Side-chain choices in a minibinder against a DUF433 domain-containing protein

A protein surface that mixes charged and nonpolar groups poses an awkward chemical problem: a binder must displace water from the greasy parts without leaving the polar ones buried and unpaired. The target here, a bacterial DUF433 domain-containing protein, presented such a surface to a helical minibinder of 78 residues. Nothing was measured: the structures were computed, and each effect on binding was judged from the predicted interface.

Target sequence: MVLAVEAPPLRQDAKGGLRVGASRVLVELVIRAFKDGATAETIAQRYPTATLTDIYGVIAYYLRHQPEMEAYMRTREHQAQAVLERLEEHQRDTTELRKRLLARQQPVTV

Starting binder sequence: MSKKDLSEQEKLAQIEAEVKDAFEEYSKGGPFDEEEFYDIRLGIVLEYGIKDALELFEIMMDLIDLVDPWKEEKKALQ

Each design was made from the running best and compared with it. The starting binder, which could not be placed reliably on the target, was the initial running best.

1. A53V added a branched side chain in the binder's third helix, where the partners of Ala53 were uncertain. Predicted affinity fell, and the substitution was dropped. The valine design had no dependable placement either, so contacts could not explain the loss.

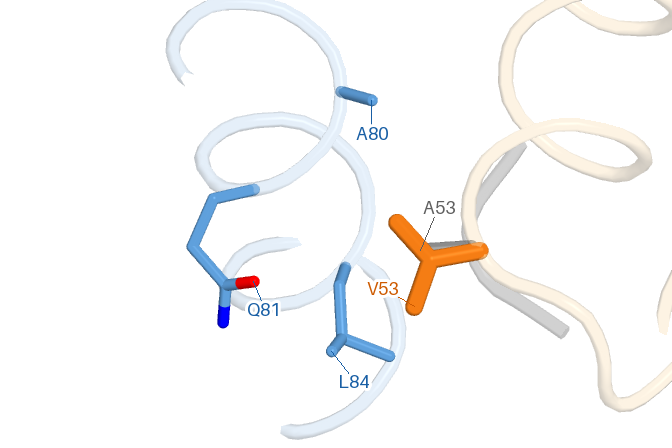
A53V is shown with the old side chain in gray, the new one in orange, and target Ala80, Gln81 and Leu84 in blue. Each close-up shows one of several predicted models, with close polar atoms joined by dashes; the text goes by what most predictions agree on, which may be fewer bonds.

2. Y26I exchanged an aromatic residue in the first helix, also without assignable contacts, for an aliphatic one. This was predicted to diminish binding, so the starting binder remained the running best. The binding geometry was still unresolved and offered no explanation.

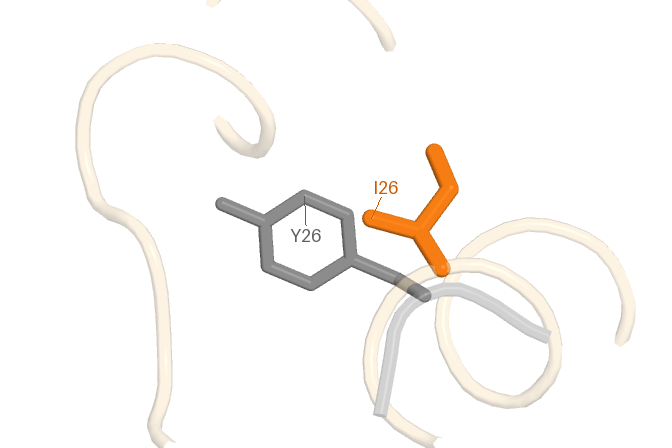
Y26I is shown with the old binder laid onto the new pose and no target residue near enough to draw.

3. I64Q put a polar amide in place of Ile64, a third-helix residue with no established partner. The result was a predicted gain, and this design became the running best. Gln64 made no consistent contact with the target, so the benefit was probably indirect, perhaps because a polar group suited a partly exposed position.

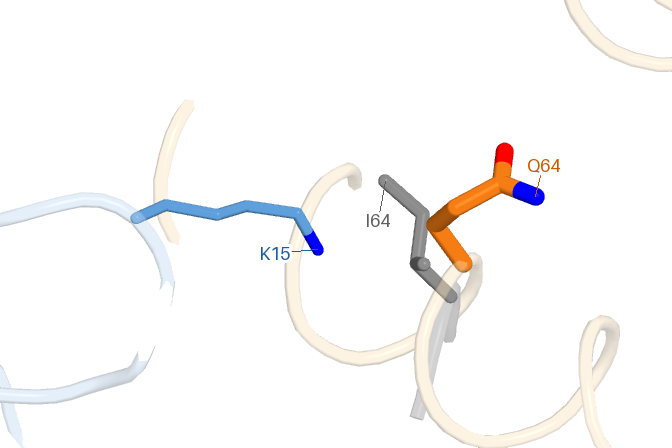
I64Q is shown beside target Lys15.

4. E8F replaced an acid in the first helix with an aromatic ring. Glu8 had lacked any regular partner on the target. Predicted affinity rose sharply, and the substitution was carried forward with I64Q. Phe8 lay against target Tyr47, which also gained a hydrogen bond from binder Glu55, while binder Leu42 and Leu46 met target Arg86 and Gln91, respectively. Contacts with Arg98, Arg104 and Gln105, near the target's C terminus, disappeared. The pairing of aromatic rings may have anchored the binder in a better position overall.

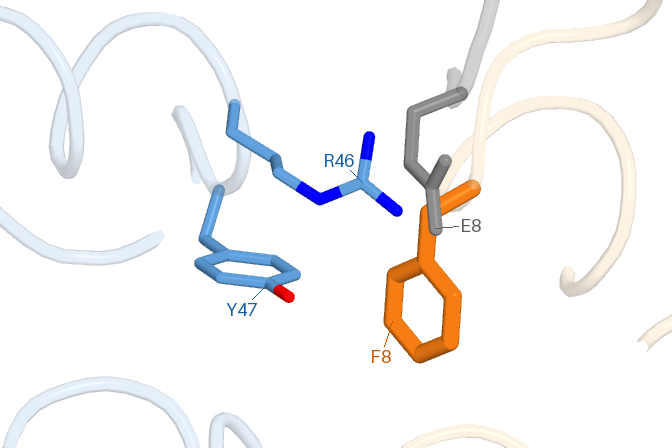
E8F is shown with target Arg46 and Tyr47.

5. F57Y added a hydroxyl to Phe57, whose ring projected from the third helix among target Arg76, Gln79, Ala80 and Val83. A large predicted loss followed, and phenylalanine was retained. Tyr57 kept those neighbors and even formed a hydrogen bond to Gln79, but binder Leu46, Leu56 and Met61 parted from target Gln91, Leu84 and Arg76, respectively. Contacts with target Arg104 and Gln105 returned. Accommodating the hydroxyl probably shifted the binder at a cost that the hydrogen bond could not repay.

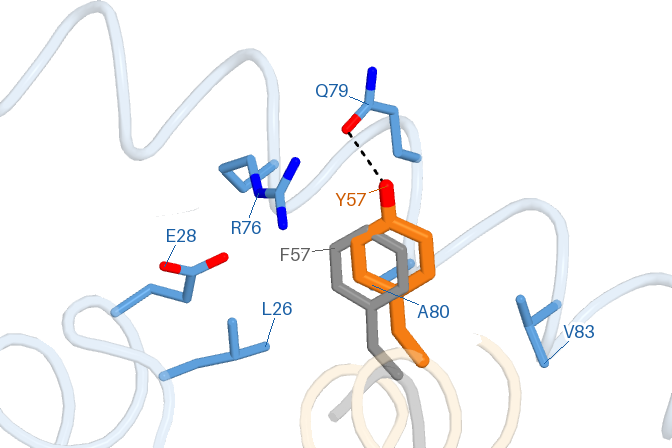
F57Y is shown among target Leu26, Glu28, Arg76, Gln79, Ala80 and Val83.

6. A53Q introduced a long polar side chain at Ala53, whose methyl group now rested against target Ala80 and Leu84. It was predicted to diminish binding greatly and was discarded. The binder could no longer be positioned with confidence, which suggested too little room for glutamine against this target helix. Crowding would also fit the earlier result with valine.

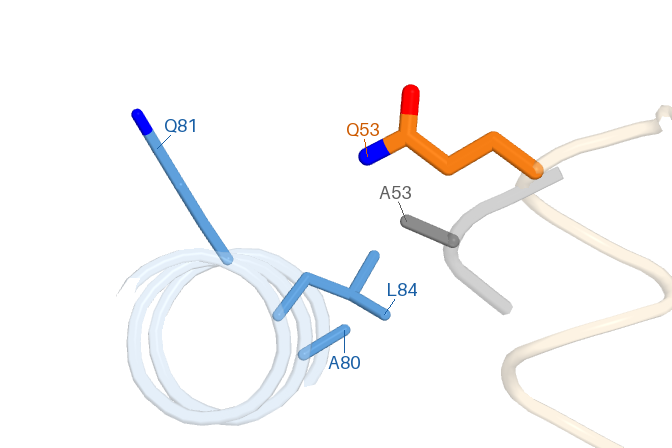
A53Q is shown with target Ala80, Gln81 and Leu84.

7. A53P placed proline at the same site, opposite target Ala80 and Leu84. Predicted affinity fell steeply, and alanine stayed. Pro53 preserved the local contacts, yet binder Leu46 and Leu56 lost target Gln91 and Leu84, and the salt bridge from binder Asp65 to target Arg19 broke. Binder Glu36 gained one with target Arg100. Proline's bulkier, rigid ring may have altered how the third helix sat on the target.

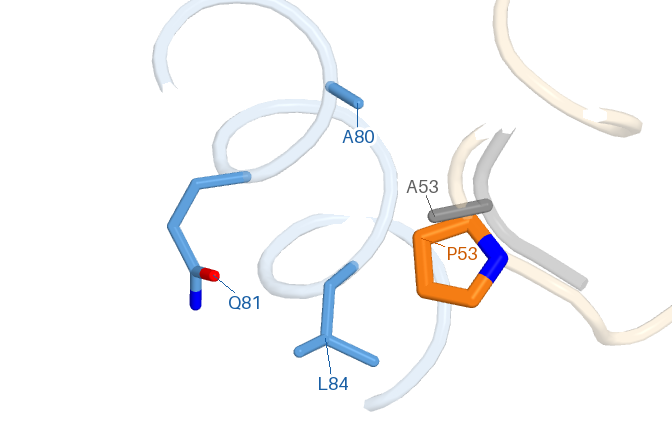
A53P is shown with target Ala80, Gln81 and Leu84.

8. D65E lengthened a third-helix acid that formed salt bridges with target Lys15 and Arg19. The design showed a predicted loss and was set aside. Glu65 still paired with Arg19, but it lost Lys15 and approached the negatively charged target Asp13. The extra methylene apparently carried the same charge into less favorable surroundings.

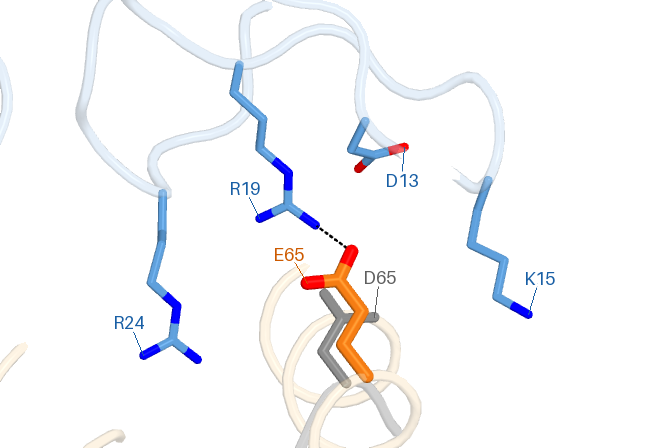
D65E is shown with target Asp13, Lys15, Arg19 and Arg24.

9. L42H put an imidazole ring in the second helix, where Leu42 lay against target Arg86 and Leu87. Predicted affinity fell far below that of the running best, which kept its leucine. His42 touched the same residues, and binder Glu55 gained contact with target Leu29. However, binder Leu56 withdrew from target Val83 and Leu84, and binder Asp65 lost target Arg19. A flat, polar ring was probably a poor match for the surface that leucine had covered.

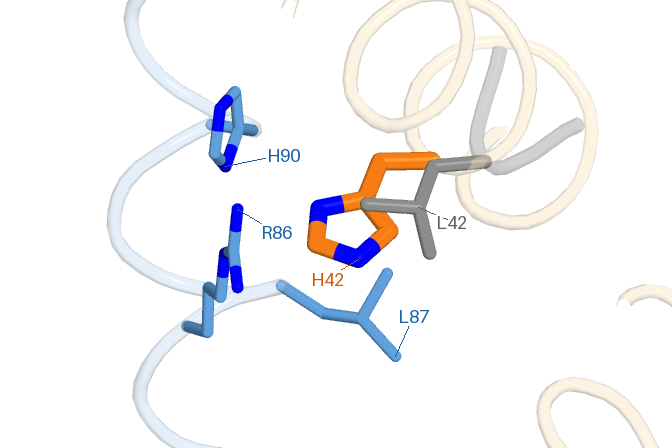
L42H is shown with target Arg86, Leu87 and His90.

10. Y38F removed the hydroxyl from Tyr38, a second-helix residue lying against target Arg86. The predicted loss was large, and tyrosine was retained. No trustworthy arrangement of the complex emerged. Because the hydroxyl had no identified hydrogen bond to the target, the contacts did not explain its importance.

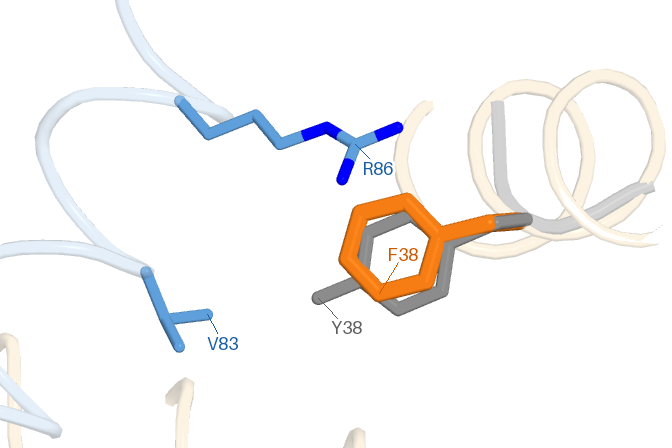
Y38F is shown with the variant laid onto the earlier design's pose, beside target Val83 and Arg86.

11. Q9K introduced a positive charge in the first helix, where Gln9 leaned on Pro48 in a target loop. This was predicted to diminish binding severely and was not kept. Lys9 only grazed the proline. The weaker packing may have contributed, although it seemed a small change for so large an effect.

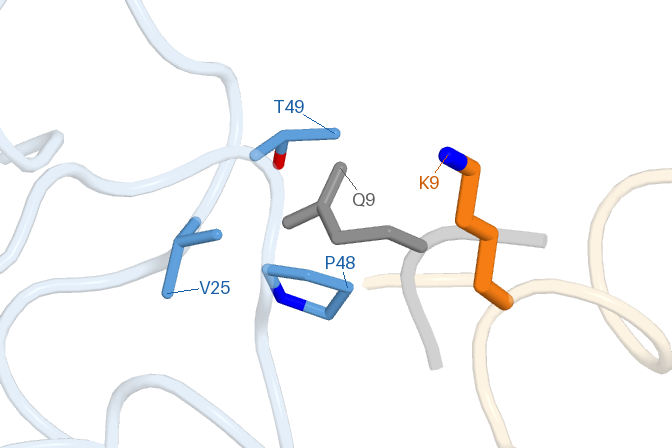
Q9K is shown with target Val25, Pro48 and Thr49.

12. F57Q substituted a flexible amide for the ring nestled among target Arg76, Gln79, Ala80 and Val83. Predicted affinity fell sharply, leaving the running best unchanged. The design had no well-defined placement on the target. Together with F57Y, this suggested that the site needed both the bulk and the wholly nonpolar character of phenylalanine.

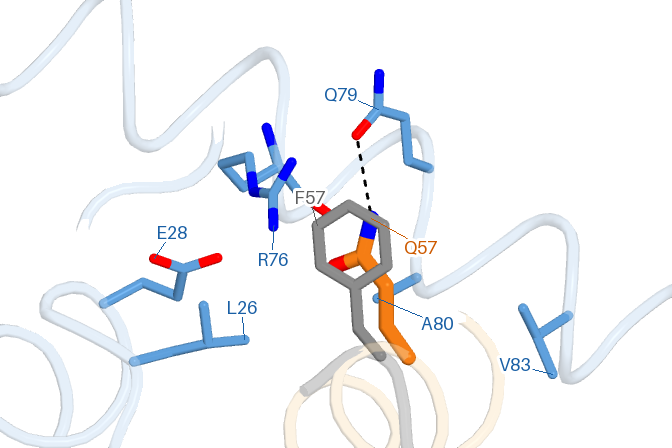
F57Q is shown among target Leu26, Glu28, Arg76, Gln79, Ala80 and Val83.

13. D39S removed the charge from Asp39 in the second helix, a salt-bridge partner of target Arg86. A large predicted loss ruled the design out. Ser39 merely brushed target Thr94 and Leu97, and nearby binder residues picked up target Leu97, Arg98 and Leu101. Meanwhile, binder Leu56 left target Val83 and Leu87, and binder Asp68 lost its salt bridge to target Lys15. The pairing with Arg86 had probably helped hold the binder in register.

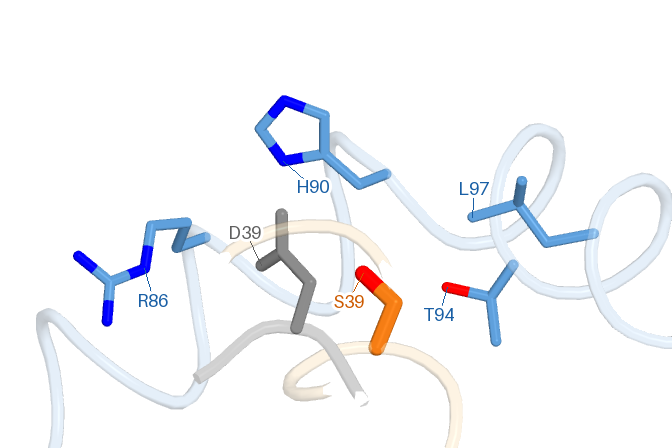
D39S is shown with target Arg86, His90, Thr94 and Leu97.

14. Q64W installed a large indole where Gln64 now made glancing contact with target Lys15. Predicted affinity fell by a wide margin, so glutamine stayed. Trp64 did settle against Lys15, but binder Met61 lost target Arg76. Since isoleucine had also fared worse than glutamine, this position seemed to prefer a polar side chain to a hydrophobic one, even one that added local contact.

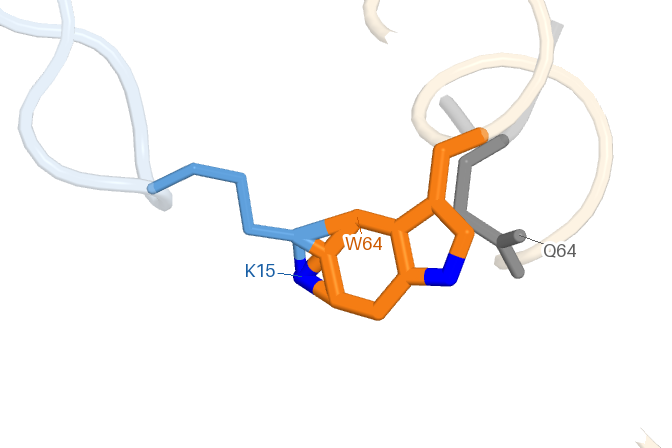
Q64W is shown beside target Lys15.

15. E58Q converted a third-helix acid to its amide. Glu58 had touched target Val25, Leu26 and Leu29 and formed a hydrogen bond to the backbone of Leu26. The substitution was predicted to boost binding and entered the running best. Gln58 kept those interactions and added a hydrogen bond to the backbone of target Arg24, while binder Met61 moved from target Arg76 to Lys15. An amide can donate as well as accept hydrogen bonds and costs less to bury than a carboxylate, which likely suited this loop.

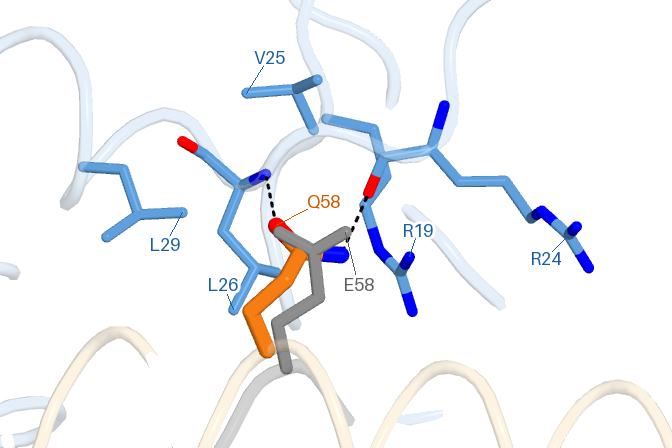
E58Q is shown with target Arg19, Arg24, Val25, Leu26 and Leu29.

16. E35D shortened a second-helix acid that formed a salt bridge with target Arg86. Predicted affinity was essentially unchanged, and the running best kept Glu35. Asp35 scarcely reached Arg86, and binder Gln9 lost contact with target Pro48. This salt bridge appeared dispensable, perhaps because binder Asp39 still paired with the same arginine. The result also suggested that weaker contact with Pro48 was not the whole explanation for Q9K.

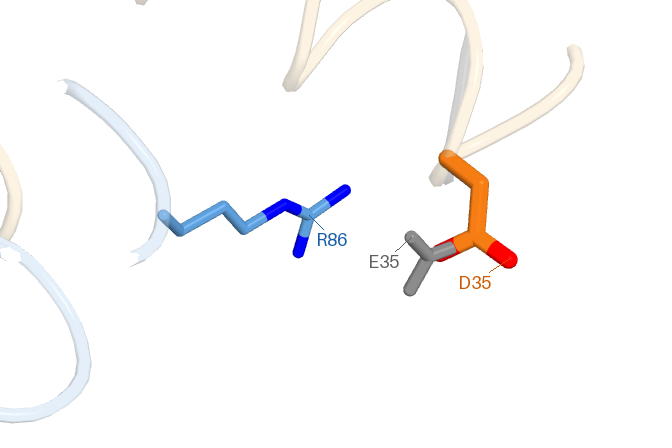
E35D is shown beside target Arg86.

The best design overall was design 15, which carried E8F/E58Q/I64Q. Its interface was modelled with confidence, and its predicted affinity was far above that of the starting binder.

Final binder sequence: MSKKDLSFQEKLAQIEAEVKDAFEEYSKGGPFDEEEFYDIRLGIVLEYGIKDALELFQIMMDLQDLVDPWKEEKKALQ

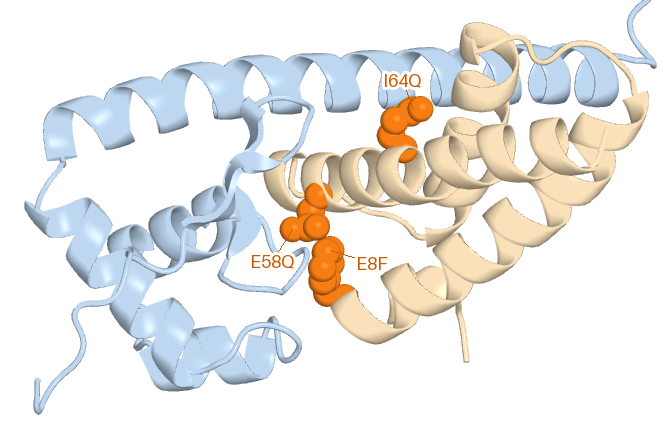
The whole final complex is shown with the target in pale blue, the binder in pale orange, and the side chains changed by E8F/E58Q/I64Q as orange spheres.

Against this target, the predictions favored a closely fitted nonpolar center on the binder's third helix. Small Ala53 and aromatic Phe57, accompanied by Leu56 and Met60, covered the target helix around Ala80, Val83 and Leu84. Nearby, the predictions preferred a neutral amide at binder position 58 to engage the backbone of target Arg24 and Leu26, and a short acid at position 65 to reach target Lys15 and Arg19 while avoiding Asp13. On the first helix, they favored Phe8 against target Tyr47, with Gln9 beside it. On the second, they favored Tyr38, acidic Asp39 and aliphatic Leu42 around target Arg86.

The changes to avoid, by the same predictions, were added bulk or proline at binder position 53, polar groups at 42 or 57, large hydrophobic residues at 64, lysine at 9, a longer acid at 65, and removal of the Tyr38 hydroxyl or the Asp39 charge. New contacts toward the target's C terminus did not compensate for loosened packing at the center.